The target is a plasmid stabilization protein from the PVC group.

Target sequence: MPAKIYRAAQTRLLEIWNYTERIWGEKQADAYIRELVDAANLAGDERHRWRPLRERTLPGVFFVRHRHHYIFFRELSGGTLGVISILHENMDIPARLREDARSG

Starting minibinder: MSEEEEEEEEIEEIVLESGKKRLIEVAYEVLPPEDAEEFKEALRRDSESAAELLRKIGEVNEEVVDRVFSESWSEIYRVLERERRRRRRRRR

Co-folded model of the target and the binder:
Amino acid sequence: MPAKIYRAAQTRLLEIWNYTERIWGEKQADAYIRELVDAANLAGDERHRWRPLRERTLPGVFFVRHRHHYIFFRELSGGTLGVISILHENMDIPARLREDARSG
Amino acid sequence: MSEEEEEEEEIEEIVLESGKKRLIEVAYEVLPPEDAEEFKEALRRDSESAAELLRKIGEVNEEVVDRVFSESWSEIYRVLERERRRRRRRRR
């Protein structure tokens, strides 16, 4: 049930936390990060909500949406999700996702 | 502090300033004028005062608060991507 959040996705979560904290304060930043992690964990139980990525260089990647962020992941053996990245819809998704999928 | 860290701080300040400006614009669009003025003044003083005011408003109108919150992220990431593209073009 708990998703495995890879290092690149952890870095994205920290970035989101930092900007949210600077504008809205620590309590709001903590709450939103929890929402994103909860959404990632829940995705493993809600396969019907998965959207396939249309990127040929990244086969087997799916995503779900939480508010205006997309959570990108692959299904691992045993059914656990490996979260590759978490990106805002206004980012250059193909470019940022290729960066994150490449890093360990 | 390295030059790279100074450049990242400059980008961060630009992003944060743009995000706060957008918050004020949206506040005037969705809140009564008196509430929008109070929010603007609170935001100028500190982020926590503004957040607390908005949360109290959200107890009655959660959708409006979500709108203001969502718009700041949209602006933040729009400006961040623009500034990062400018940085890459200058790096050779």
């Amino acid at each position: 049930m708990p998703a495995k959040i890879y290092r690149a996705a952890q870095t994205r979560l920290l970035e989101i936390w930092n900007y949210t904290e600077r504008i809205w304060g620590e309590k709001q930043a903590d709450a939103y990060i929890r929402e994103l992690v909860d959404a990632a964990n829940l995705a493993g139980d809600e396969r019907h909500r998965w959207r396939p990525l249309r990127e040929r260089t990244l086969p087997g990647v799916f995503f779900v949406r939480h508010r205006h962020h997309y959570i990108f992941f692959r299904e691992l053996s045993g059914g656990t999700l490996g979260v590759i990245s978490i990106l805002h819809e206004n980012m250059d998704i193909p470019a940022r996702l290729r960066e994150d999928a490449r890093s360990g | 502090m390295s030059e790279e860290e100074e450049e990242e701080e400059e980008i961060e300040e630009i992003v944060l300033e743009s995000g706060k400006k957008r918050l004020i614009e949206v506040a005037y669009e969705v809140l009564p004028p008196e509430d929008a003025e109070e929010f603007k003044e609170a935001l100028r003083r500190d982020s926590e005062s503004a957040a607390e005011l908005l949360r109290k408003i959200g107890e009655v109108n959660e959708e409006v608060v979500d709108r203001v919150f969502s718009e700041s992220w949209s602006e933040i990431y729009r400006v961040l991507e623009r500034e990062r593209r400018r940085r890459r073009r200058r790096r050779r």

Every structure and every change in binding here comes from computational prediction, with nothing measured at the bench.

The first variant is p.Leu54Val/p.Glu81Leu/p.Arg84Leu, and predicted affinity decreases sharply against the parent, our best design so far. In the parent, Leu54 on helix 3 rests against target Trp24, while Glu81 and Arg84 on helix 4 form salt bridges with target Arg96 and Glu15. The variant has no reliable pose. Leucine cannot keep either bridge, but we cannot divide the blame.

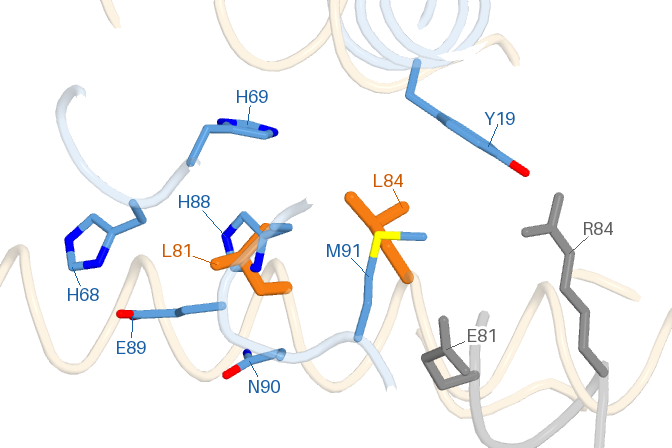
Here p.Glu81Leu/p.Arg84Leu is laid onto the parent's pose, with old side chains gray, new ones orange, and target residues, including Tyr19 and Met91, blue. Here and below, any dashes link polar atoms that lie close in one sampled model; the discussion ignores those that don't recur across predictions.

With p.Val68Trp/p.Trp73Thr/p.Glu81Tyr, all on helix 4, predicted affinity again decreases steeply. The parent's Val68 touches target Trp24, and its Trp73 hydrogen-bonds to target Thr20 and lies against Tyr32 and His69. Crowding at 68, a gap at 73 or the loss of Glu81's charge could each matter; the pose is too uncertain to tell.

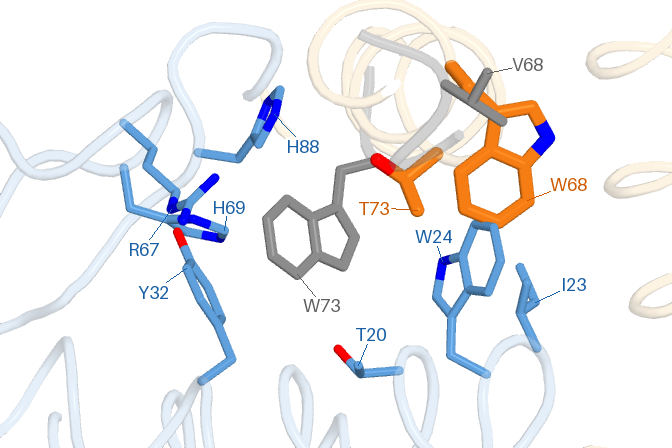
The mutations p.Val68Trp/p.Trp73Thr are overlaid on the parent's pose near target Thr20, Trp24 and Tyr32.

Next comes p.Ile76Leu, which decreases predicted affinity. The binder's Ile76, on helix 4, nestles against target Tyr19 and Ile23. Leucine is just as large but branches differently, so shape may matter here, though no dependable pose confirms it.

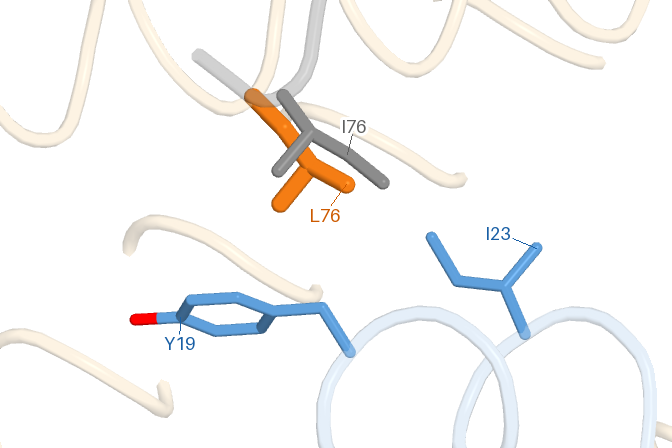
We see p.Ile76Leu beside target Tyr19 and Ile23.

For p.Phe69Thr/p.Leu80Met/p.Arg88Met, predicted affinity decreases. Along the parent's helix 4, Phe69 covers target Thr20, Trp24 and Gln28, Leu80 grazes target Glu15 and Tyr19, and Arg88 sits near the like-charged target Arg96. Losing the aromatic ring is a plausible cost, but it is not tested alone, and the new contacts are unresolved.

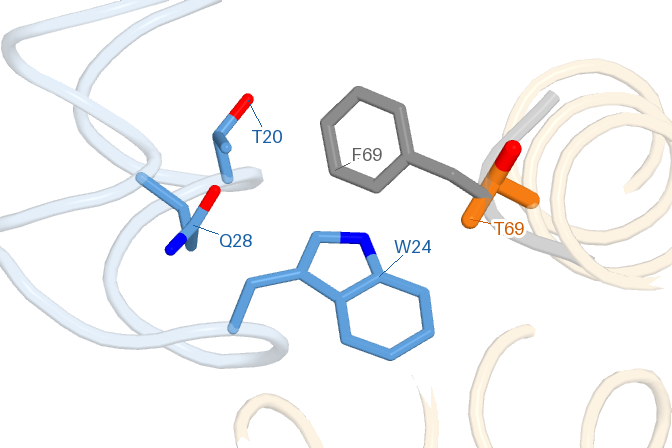
This is p.Phe69Thr with target Thr20, Trp24 and Gln28.

The single mutation p.Arg78Gln decreases predicted affinity too. Arg78, on the binder's helix 4, only brushes target Asn90, and the variant cannot be placed with confidence, so the contacts leave this result unexplained.

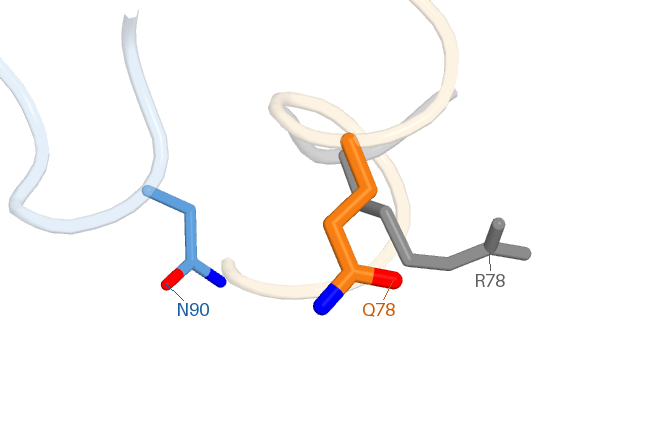
Target Asn90 appears next to p.Arg78Gln.

For p.Leu80Val, we get another decrease in predicted affinity. The binder's leucine only just reaches target Glu15 and Tyr19. Valine is shorter and less comfortable in a helix; without a trustworthy pose, either explanation remains a guess.

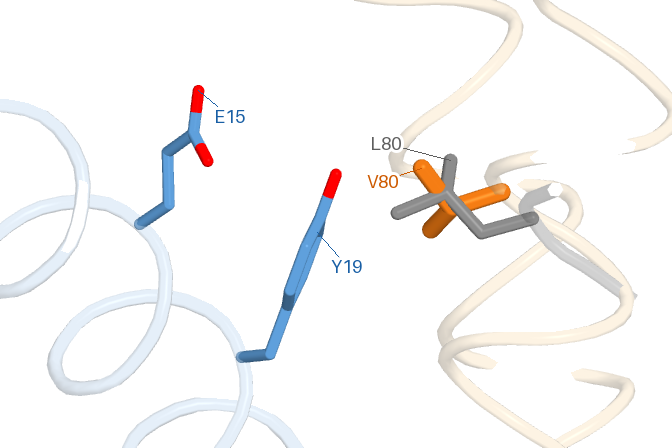
The view shows p.Leu80Val near target Glu15 and Tyr19.

Now p.Ser72Asp brings a large decrease in predicted affinity. The parent's Ser72, on helix 4, hydrogen-bonds to target Trp24, which is surrounded by hydrophobic binder side chains. The variant's placement is uncertain, but burying a charge there would probably be costly.

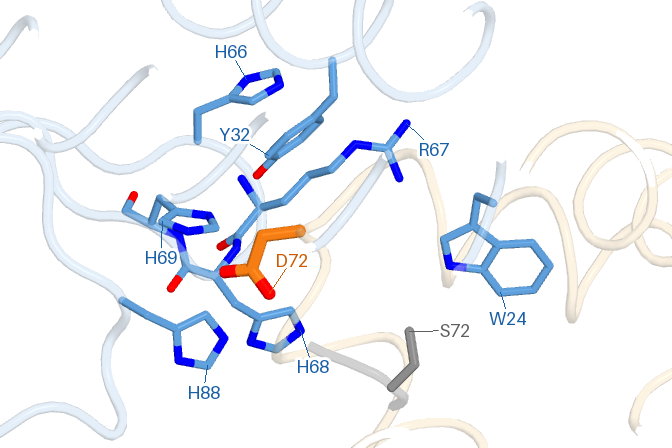
Laid onto the parent's pose, p.Ser72Asp appears with target Trp24, Tyr32 and His69.

With p.Glu81Val, predicted affinity decreases greatly. The binder's glutamate leans on target Met91 and pairs with target Arg96. No firm pose emerges with valine, but all three variants that remove this charge fare badly, which suggests the salt bridge matters.

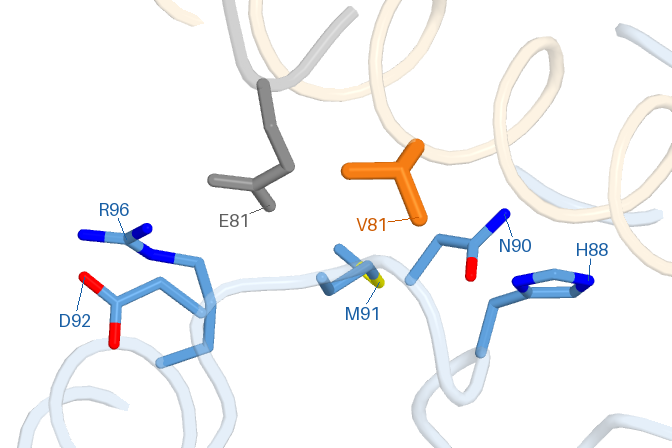
The parent's pose frames p.Glu81Val with target Met91, Asp92 and Arg96.

Over on helix 1, p.Glu12Gln leaves predicted affinity essentially unchanged. The salt bridge to target Arg22 disappears, the glutamine skims target Tyr19, and binder Glu81 gains contact with target Asp92. This bridge seems dispensable. The starting design remains the parent.

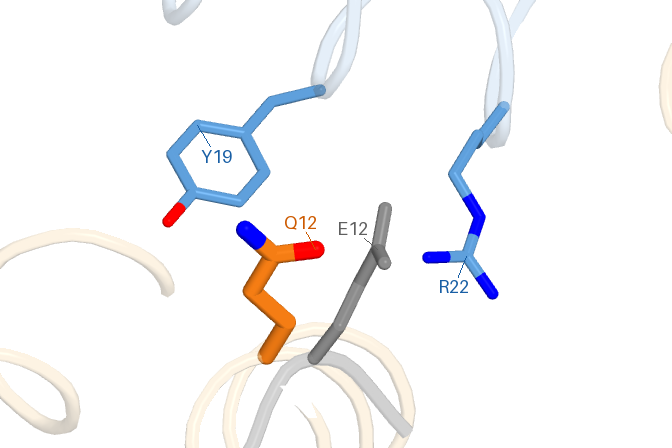
Target Tyr19 and Arg22 accompany p.Glu12Gln.

The variant p.Leu54Asn/p.Trp73Arg/p.Arg88Ser decreases predicted affinity steeply. It puts a polar side chain where binder Leu54 meets target Trp24, and a charge where binder Trp73 meets target Thr20, Tyr32 and His69. Either could outweigh any relief from removing binder Arg88's charge near target Arg96, but the pose is unreliable and the effects cannot be separated.

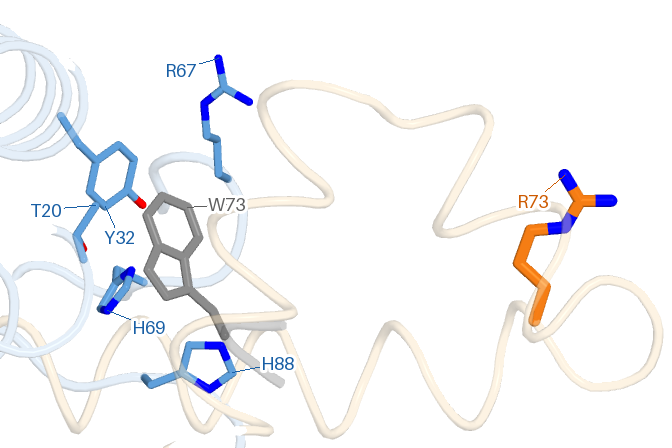
Set onto the parent's pose, p.Trp73Arg is shown with target Thr20, Tyr32 and His69.

On helix 4, p.Tyr77Phe increases predicted affinity. The ring keeps its contacts with target His88 and Met91 and adds target Ile16, while binder Glu81 gains a hydrogen bond to the backbone of target Asp92. Dropping the hydroxyl probably suits this largely nonpolar patch. This variant becomes the parent.

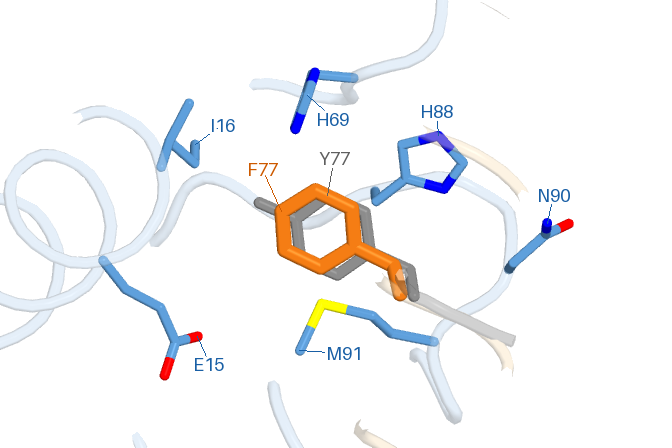
Here is p.Tyr77Phe among target Ile16, His88 and Met91.

Next, p.Trp73Met increases predicted affinity substantially. In this parent, the tryptophan hydrogen-bonds to target Thr20 and touches target Trp24 and Tyr32; methionine simply rests against Thr20. Meanwhile, binder Phe69 reaches target Tyr32 and Arg67, and binder Ser72 makes the hydrogen bond to target Trp24 seen at the start. A slimmer, flexible side chain that is still hydrophobic may let its neighbours settle. We carry it forward.

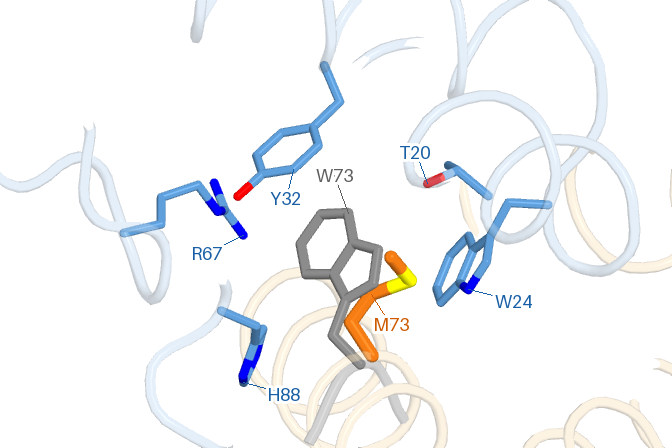
We see p.Trp73Met with target Thr20, Trp24 and Tyr32.

With p.Arg84Lys, predicted affinity decreases. Both side chains form a salt bridge with target Glu15 and sit near the positive target Arg12. Arginine's broader charged group may pair better, but the contacts do not explain the difference.

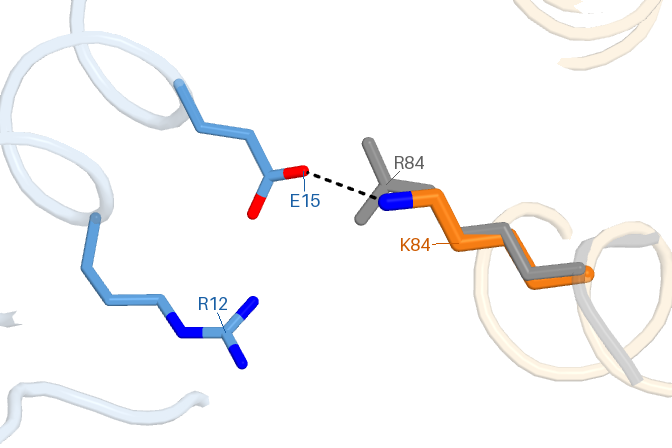
This view places p.Arg84Lys by target Arg12 and Glu15.

The variant p.Leu16Val/p.Ser70Asp/p.Ser74Asp increases predicted affinity and becomes the parent. On helix 1, Val16 keeps leucine's contacts with target Tyr19, Arg22 and Ile23. On helix 4, where Ser70 hardly meets target His68, Asp70 presses against it and forms a salt bridge with target Arg67. Asp74 retains serine's backbone hydrogen bond with target Asn90 and adds hydrogen bonds to target His68 and His88. These polar gains plausibly outweigh its closeness to target Glu89 and binder Met73's lost contact with target Thr20, though no mutation is isolated.

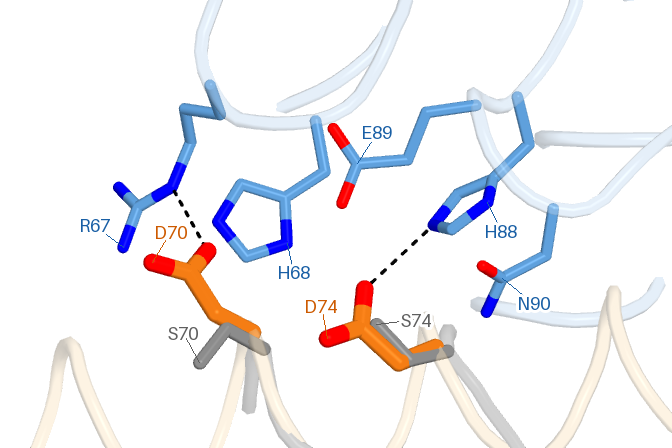
The pair p.Ser70Asp/p.Ser74Asp is drawn with target Arg67, His68, His88, Glu89 and Asn90.

With p.Val15Ala/p.Leu23Ala/p.Ile76Val, predicted affinity holds about level, and the parent stays. On the binder's helix 1, Ala15 loses target Tyr19, while Ala23 still reaches target Trp24. Binder Val76 keeps target Tyr19 but loses Ile23. New contacts with that tyrosine from binder Glu12 and Met73 may compensate.

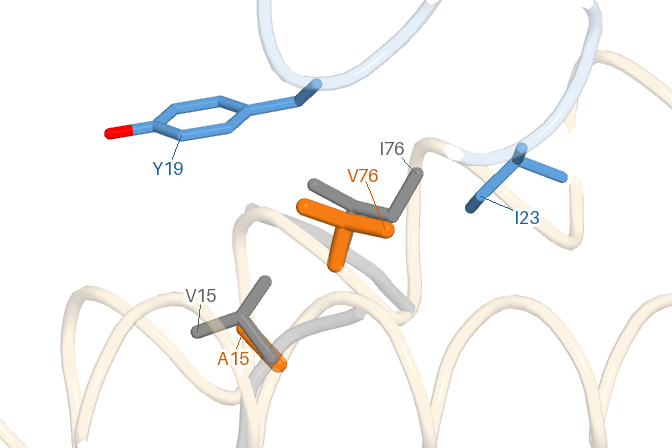
Target Tyr19 and Ile23 are shown with p.Val15Ala/p.Ile76Val.

Then p.Asp70Pro decreases predicted affinity sharply. Proline cannot keep the salt bridge to target Arg67, and it may distort helix 4 beside target His68. No convincing pose is available to separate those effects.

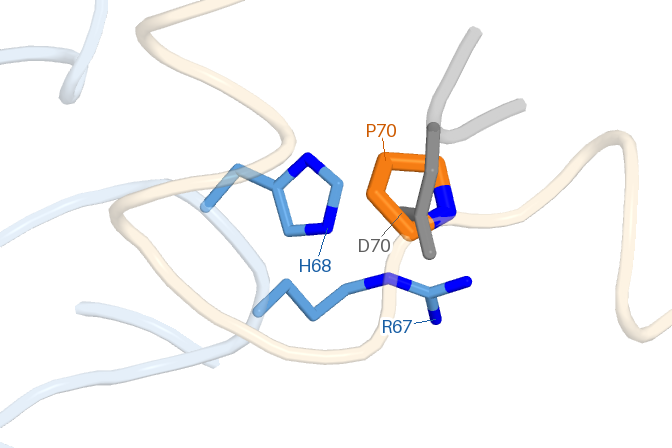
Overlaid on the parent's pose, p.Asp70Pro sits near target Arg67 and His68.

On helix 3, p.Gly58Ala makes no appreciable difference to predicted affinity. Neither residue touches the target consistently, which may be why. Binder Arg55 gains a hydrogen bond to target Gln28, but the mutation is not kept.

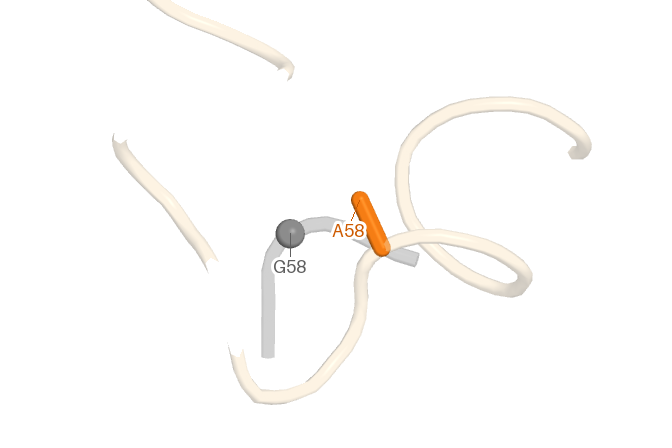
Here p.Gly58Ala has no target residue close enough to draw.

For p.Leu80Lys, predicted affinity decreases. Like the parent's leucine, lysine lies against target Glu15 and Tyr19. It also forms a salt bridge with Glu15, but binder Arg84 loses its own, and the new charge lands near target Arg12. It seems to trade one bridge for another while adding repulsion.

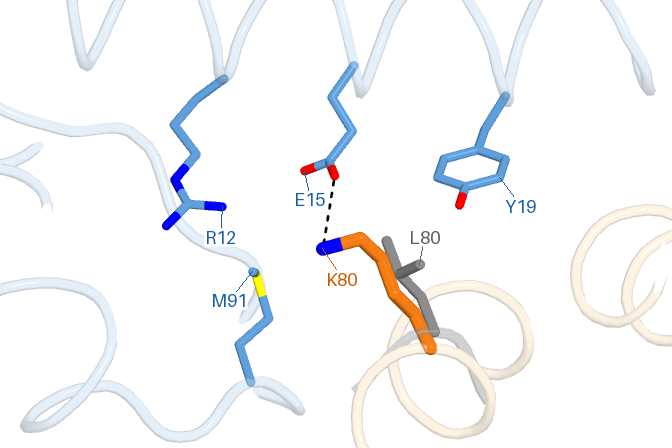
We see p.Leu80Lys among target Arg12, Glu15, Tyr19 and Met91.

The best design overall therefore carries p.Leu16Val/p.Ser70Asp/p.Trp73Met/p.Ser74Asp/p.Tyr77Phe, with a confidently modelled interface and a large increase in predicted affinity over the start.

Its sequence: MSEEEEEEEEIEEIVVESGKKRLIEVAYEVLPPEDAEEFKEALRRDSESAAELLRKIGEVNEEVVDRVFDESMDEIFRVLERERRRRRRRRR

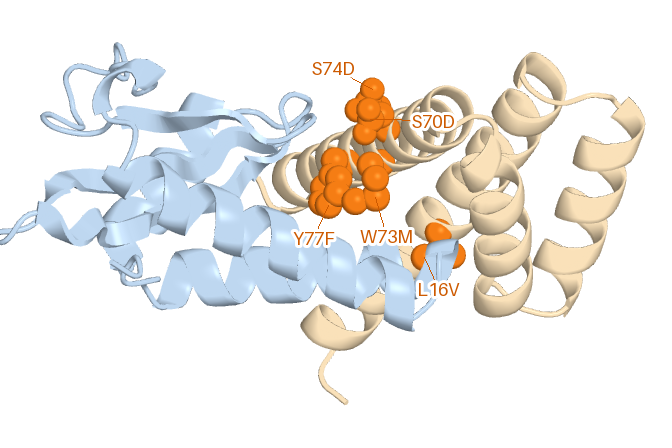
The whole final complex shows the target in pale blue, the binder in pale orange, and side chains that differ from the start as orange spheres.

So what does this target want? The predictions favor an interface carried by the binder's helix 4, with helices 1 and 3 helping to cover target Tyr19, Ile23 and Trp24. At the binder's centre, they favor phenylalanine at 69 and 77, flexible methionine at 73, neutral serine at 72, isoleucine at 76 and leucine at 80. Around these, they favor matched polar partners: aspartates at 70 and 74 facing target Arg67, His68 and His88, glutamate at 81 facing target Arg96, and arginine at 84 facing target Glu15. The case for Phe69 and for introducing the aspartates rests on combined mutations.

Binder positions 12, 15, 23 and 58 look more forgiving. The predictions argue against aspartate at 72, lysine or valine at 80, proline at 70, and removing the charge at 78 or 81. Even conservative swaps, such as leucine at 76 or lysine at 84, can decrease predicted affinity.